# Designing a minibinder against ribosomal protein uS5

The target is bacterial uS5, a protein of the small ribosomal subunit.

Target sequence: MEINRDEFKEVVVNIGRVTKVVKGGRRFRFNALVVVGNKNGLVGFGLGKAKEVPDAIKKAVDDAFKNIIKVNVKGTTIAHDIEHKYNASKILLKPASEGTGVIAGGSARPVIELAGIKDILTKSLGSNNPYNVVRATIDALSRIKA

The starting design is an 84-residue minibinder: MSLIERIKKVFEKNLTEVRKDFLFAKVKIPAKDLIDGDGNKIDYIEFTLVYDKNFKTYKIVLLQDFESKEQYEKAIEAIKKFLQ

Predicted starting complex, target first:
């Protein structure tokens, strides 16, 4: 299926900075973690590294579009409970009634919202590392049955 | 002035790039009693702001290093006060 990037929203979940000591001083390299989604069941995430923040974000966006997954959204929520672990992070997702809203921690929320889910209960256990939380959330959503 | 209006003015003055979903600004503000990672007094705090148009939030990314964690925290606090 052809992906039309104009239909997608993009969000930066995290920007990391690495300092390197080189001859003549210090320099920085930036890591960006981005989530993209069309709010209609398609969502992805990506990583980018660059010497400048805007460039790192661009690379992360390009990477995210290579890894789009389909989420089986049921109305405004999901069909069933699911949990998934990635490294030291575990995410639990539960359906919620209309009007509940997205109950999610910082790094999981953009994934869920950009997937088009409006009502859900989530719980994040273990590490709050943004990459692991985003990956666990994406993996959990990809495993939801129709 | 509300926080949203303050942030808009900072971006208007310091905008470096506009994208579909993001605004980028590069900002310098005066430093007070701050020392970089090499032990030199810093005249300005330099940072990038990244504004997310969809979620209406922003991120601060420092463009320089500091002598200690305490110095880093001073710089962040100065930036937050400037943005308020």
């Amino acid at each position: 299926m052809e992906i039309n990037r104009d239909e997608f929203k993009e969000v930066v979940v995290n920007i990391g900075r690495v300092t390197k000591v080189v001859k003549g001083g210090r320099r920085f390299r930036f890591n960006a973690l981005v989530v993209v989604g069309n709010k209609n069941g398609l969502v992805g995430f990506g990583l980018g590294k660059a010497k400048e923040v805007p460039d790192a974000i661009k690379k992360a966006v390009d990477d995210a579009f290579k890894n789009i997954i389909k989420v089986n959204v049921k109305g405004t929520t999901i069909a069933h409970d699911i949990e998934h672990k990635y490294n030291a992070s575990k995410i639990l997702l539960k359906p919620a009634s209309e009007g509940t809203g997205v109950i999610a921690g910082g790094s999981a929320r953009p994934v869920i919202e950009l997937a088009g889910i409006k009502d859900i209960l989530t719980k994040s256990l273990g590490s709050n590392n943004p990459y692991n939380v985003v990956r666990a959330t994406i993996d959990a959503l990809s495993r939801i049955k129709a | 002035m509300s926080l949203i209006e303050r942030i808009k003015k900072v971006f208007e003055k310091n905008l470096t790039e506009v994208r579909k979903d993001f605004l980028f600004a590069k900002v310098k503000i005066p430093a007070k009693d701050l020392i970089d990672g090499d032990g030199n007094k810093i005249d300005y705090i330099e940072f990038t702001l990244v504004y997310d148009k969809n979620f209406k939030t922003y991120k601060i990314v420092l463009l320089q290093d500091f002598e200690s964690k305490e110095q880093y925290e001073k710089a962040i606090e100065a930036i937050k006060k400037f943005l308020q």

The site spans target strands bearing V11, V12, I15, F28 and F30, and a helix bearing V53, P54 and I57. Charged target residues, including E10, R17 and R26, lie alongside. All structures and binding changes here come from computation, not experiment.

Each step mutates the working design, the best one so far. Mutations always refer to the binder.

## Step 1: K59H and Q64N

Binder K59, on strand 4, lies against target V12, V13 and I15, while loop residue Q64 makes a backbone hydrogen bond to target R17. The double mutant is predicted to bind more tightly and becomes the working design.

N64 keeps that bond, and H59 hydrogen-bonds to the backbone of target V12. Binder D52 and N54 gain bonds to the backbone of target V12 and E10, though binder D65 loses its salt bridge to target R17. Better bonding along this strand may explain the gain, but neither mutation is tested alone.

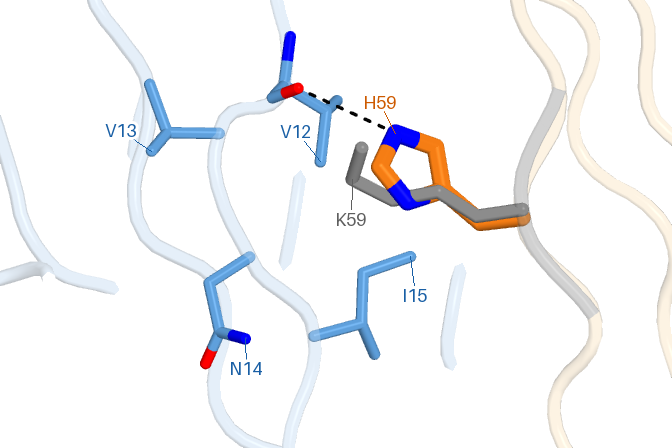
K59H near target V12, V13 and I15, with the old side chain gray, the new one orange and target residues blue. Here and below, any dashes link polar atoms that lie close in one sampled model; only those that persist from model to model count as bonds in the text.

## Step 2: L62E

Binder L62, on strand 4, hydrogen-bonds through its backbone to target R17. With glutamate here, predicted binding is much weaker.

E62 instead contacts target F30 and V53, and binder H59 loses its bond to target V12. Placing a charge against nonpolar side chains probably disturbs the strand's fit.

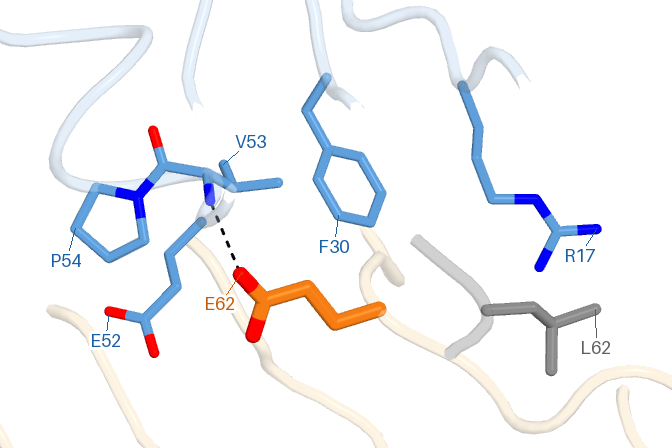
L62E near target R17, F30 and V53.

## Step 3: F24W

Binder F24, on strand 2, rests on target P54 and I57. The tryptophan variant is expected to be a weaker binder.

W24 touches target V53 and P54 but leaves I57, and binder R19 loses its hold on target P54. The larger ring seems to displace the neighboring loop.

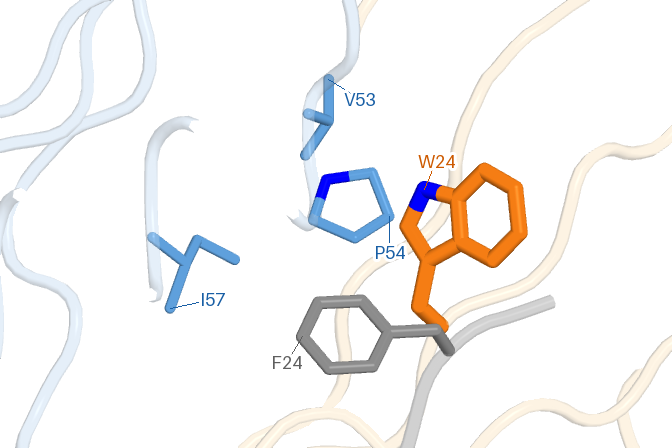
F24W beside target V53, P54 and I57.

## Step 4: T48V

Binder T48, on strand 3, touches target V53. Valine leaves predicted binding about the same and is not adopted.

V48 keeps the contact, although binder K26 loses a salt bridge to target E52. Threonine and valine have similar shapes, which may matter more here than the hydroxyl.

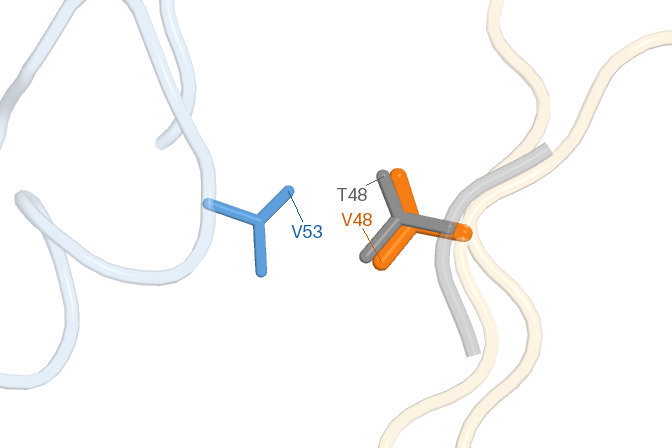
T48V beside target V53.

## Step 5: F55E and T57V

Binder F55, in a loop, contacts target V11, P110 and E113, whereas T57 on strand 4 has no lasting contact. This pair is predicted to bind more weakly.

E55 still touches target V11 but sits near the like charge of target E113, and V57 stays clear of the target. Repulsion is plausible, though an indirect effect of T57V remains possible.

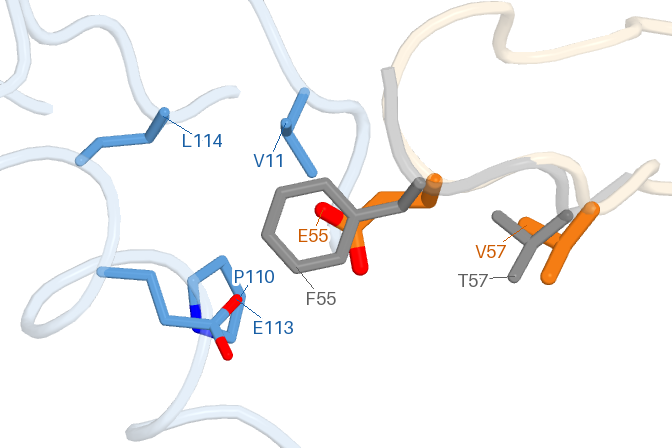
F55E and T57V, with target V11, P110 and E113.

## Step 6: K20V and N54R

Both positions are in binder loops. K20 hydrogen-bonds to the backbone of target D6 and F8, and N54 to that of E10 while touching K9. Predicted binding becomes far weaker.

The variant cannot be placed reliably, so its contacts are unknown. Valine has no side-chain donor, and arginine could be repelled by target K9, but either explanation is conjecture.

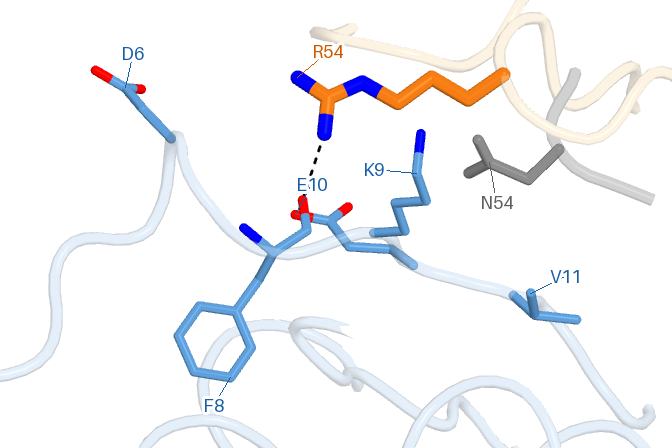
N54R near target K9, E10 and V11.

## Step 7: R19K and F55D

Binder loop residue R19 lies against target P54 and hydrogen-bonds to its backbone, while F55 meets target V11, P110 and E113. The result is expected to be a much weaker binder.

No trustworthy arrangement emerges. Lysine may not reproduce arginine's bonding, and aspartate could be repelled by target E113; their effects cannot be separated.

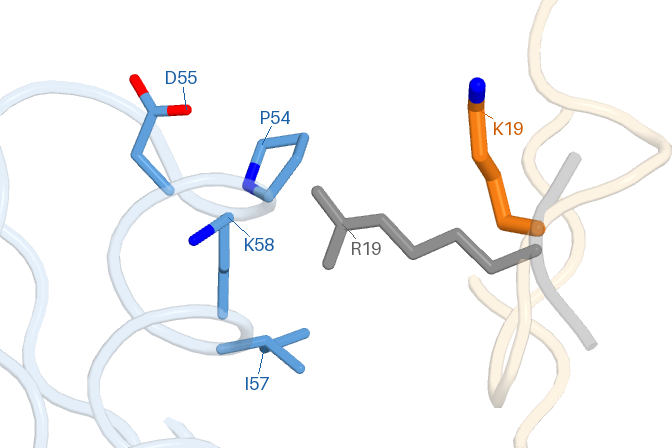
R19K laid onto the earlier design's pose, near target P54, D55 and I57.

## Step 8: K20L and F55L

Leucine replaces both binder K20, which bonds to the backbone of target D6 and F8, and F55, which touches target V11, P110 and E113. The variant is predicted to bind far more weakly.

L20 moves against target V61, and L55 retains only target V11. Binder T48 and V50 lose contact with target V53 and I57, respectively. Losing the lysine's anchoring may let the interface shift, although F55L could contribute.

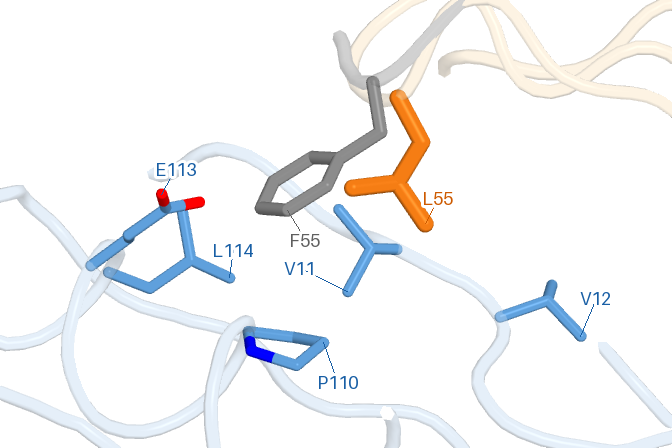
F55L near target V11, P110 and E113.

## Step 9: N54W and N64Y

Binder N54 touches target K9 and bonds to the backbone of E10, while N64 makes a backbone bond to target R17. With aromatic residues at both, predicted binding is much weaker.

Y64 preserves its bond. W54 touches target K9 and K39 but drops the E10 bond, and binder D52 loses its bond to target V12. Bulk at 54 may disrupt bonding along this strand.

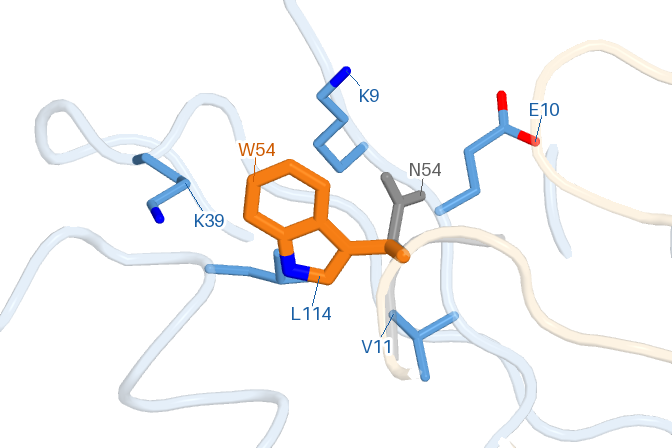
N54W near target K9, E10 and K39.

## Step 10: L63P and D65R

In the loop after strand 4, binder L63 contacts target F30, and D65 forms a salt bridge with target R26 and touches F28. This variant is expected to be a far weaker binder.

P63 makes a backbone bond to target R17 but leaves F30, and R65 sits beside the positive target R26. Lost packing and charge repulsion could both contribute.

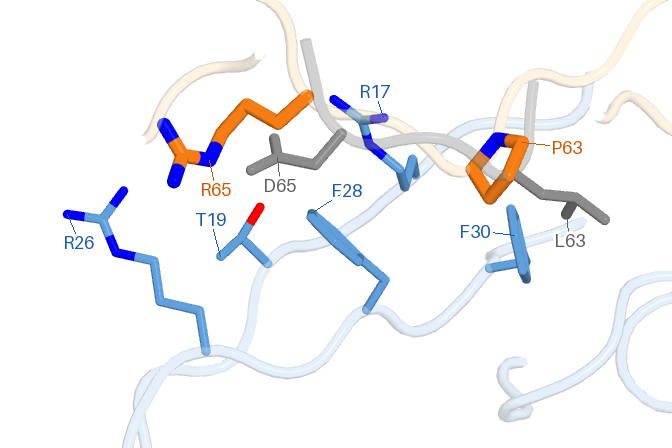
D65R and L63P near target R17, R26, F28 and F30.

## Step 11: D52Y and H59P

Binder D52, on strand 3, and H59 both hydrogen-bond to the backbone of target V12, amid contacts with target V11 and I15. Predicted binding is far weaker after these mutations.

The model finds no dependable placement. Proline may distort strand 4, and tyrosine may be too large for the aspartate's role.

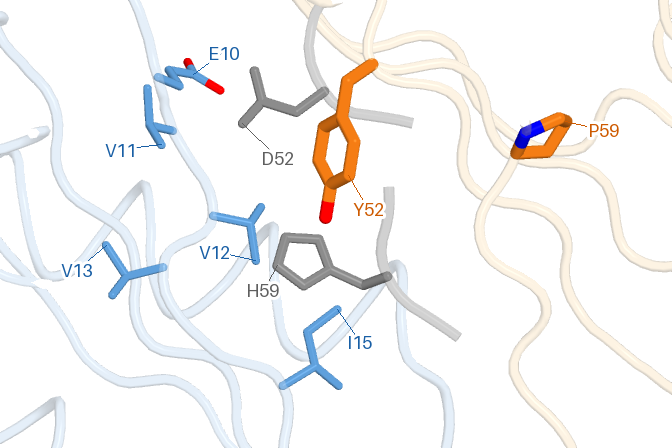
D52Y and H59P near target V11, V12 and I15.

## Step 12: K32E

Binder K32 sits in a loop without persistent target contact. Reversing its charge leaves predicted binding essentially unchanged, and the working design keeps lysine.

E32 also stays clear of the target, which probably explains the tolerance.

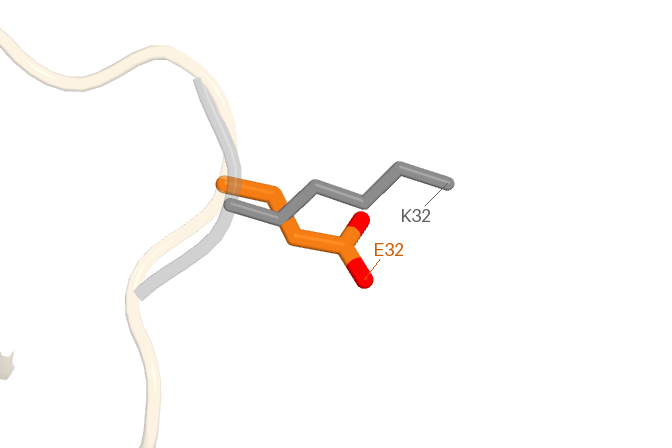
K32E, with no target residue close enough to be drawn.

## Step 13: F55H

Histidine replaces binder F55, the ring against target V11, P110 and E113. The variant is predicted to bind more weakly.

H55 keeps target V11 and P110 but loses E113. Retaining a ring is apparently not enough, and the contacts offer no clear cause.

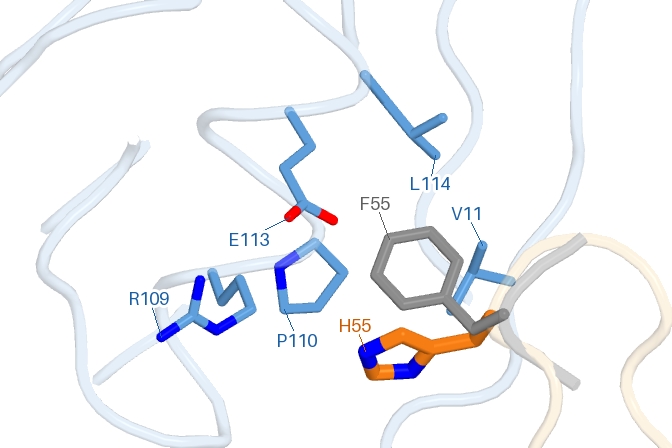
F55H near target V11, P110 and E113.

## Step 14: F55Q

Glutamine replaces the same binder phenylalanine, beside target V11, P110 and E113. Predicted binding is stronger, and this becomes the working design.

Q55 touches only target V11, so added contacts cannot explain the gain. A flexible, neutral, polar side chain may suit this spot. Glutamate, aspartate and leucine appeared only alongside other mutations, which limits comparison.

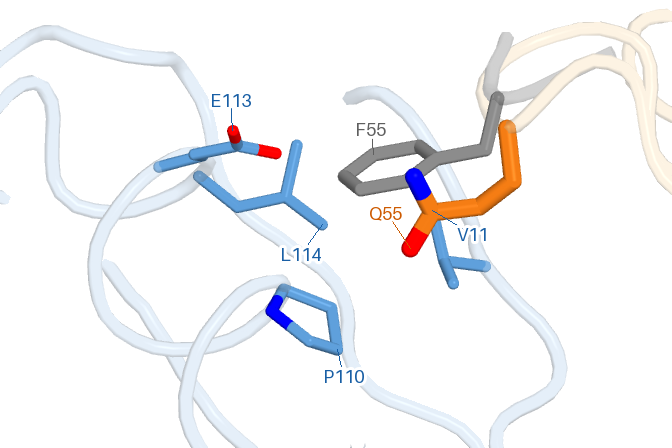
F55Q near target V11, P110 and E113.

## Step 15: F22L and N64E

Binder F22, on strand 2, spans target E10, V11, V12 and I57, while N64 makes its backbone bond to target R17. The pair is predicted to bind much more weakly.

E64 keeps that bond, but L22 reaches only target I57. Binder R19 leaves target P54 and, like binder K20, forms a salt bridge with target E10. Leucine probably underfills the space between strand and helix, though N64E may share responsibility.

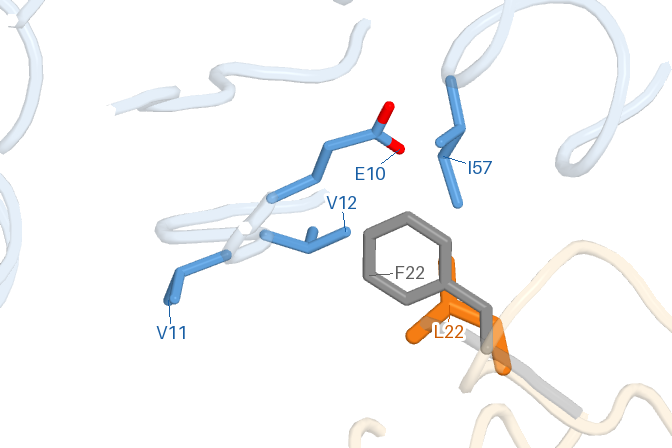
F22L near target E10, V11, V12 and I57.

## Step 16: V61R and L63A

Binder V61, on strand 4, nestles among target I15, F30 and V53, and L63 also touches target F30. This mutant is expected to be a far weaker binder.

Its position on the target is uncertain. Arginine would bring bulk and charge into a nonpolar patch, while alanine would cover less of it.

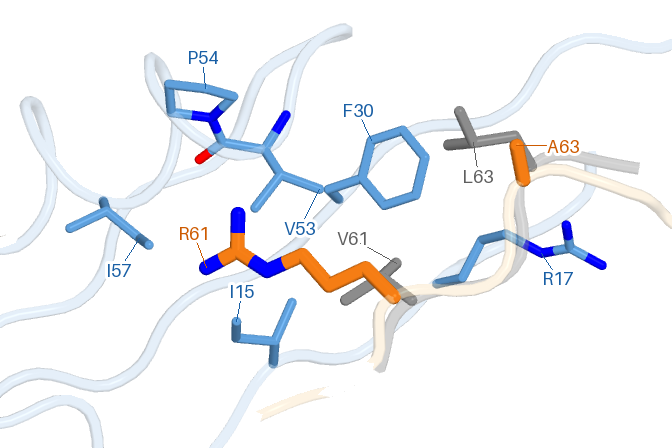
V61R and L63A laid onto the earlier design's pose, near target I15, F30 and V53.

## The final design and what the target favors

The best design comes from step 14 and carries K59H, Q64N and F55Q: MSLIERIKKVFEKNLTEVRKDFLFAKVKIPAKDLIDGDGNKIDYIEFTLVYDKNQKTYHIVLLNDFESKEQYEKAIEAIKKFLQ

It is predicted to bind much more tightly than the starting design, with a confidently modelled interface.

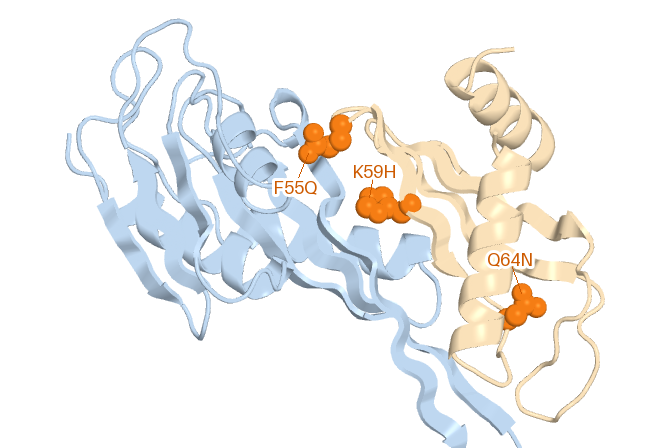
The final complex, with the target pale blue, the binder pale orange and side chains that differ from the start as orange spheres.

The predictions favor a closely fitted nonpolar center: binder F22 and F24 against target I57 and its neighbors, and binder V50, V61 and L63 across target I15, F30 and the helix. Binder position 48 accepts threonine or valine, while position 62 prefers leucine to glutamate.

Around that center, they favor side chains that hydrogen-bond to the target backbone: binder R19 to target P54, K20 to D6 and F8, N54 to E10, and D52 and H59 to V12. Binder N64 bonds to target R17 through its backbone, binder D65 complements target R26, and glutamine is the best residue tried at binder position 55.

They disfavor extra bulk at binder position 24 and charge against the nonpolar patch. Paired mutations also argue, less firmly, against prolines at 59 or 63, removal of the backbone-bonding side chains, and like charges beside target R26 or E113.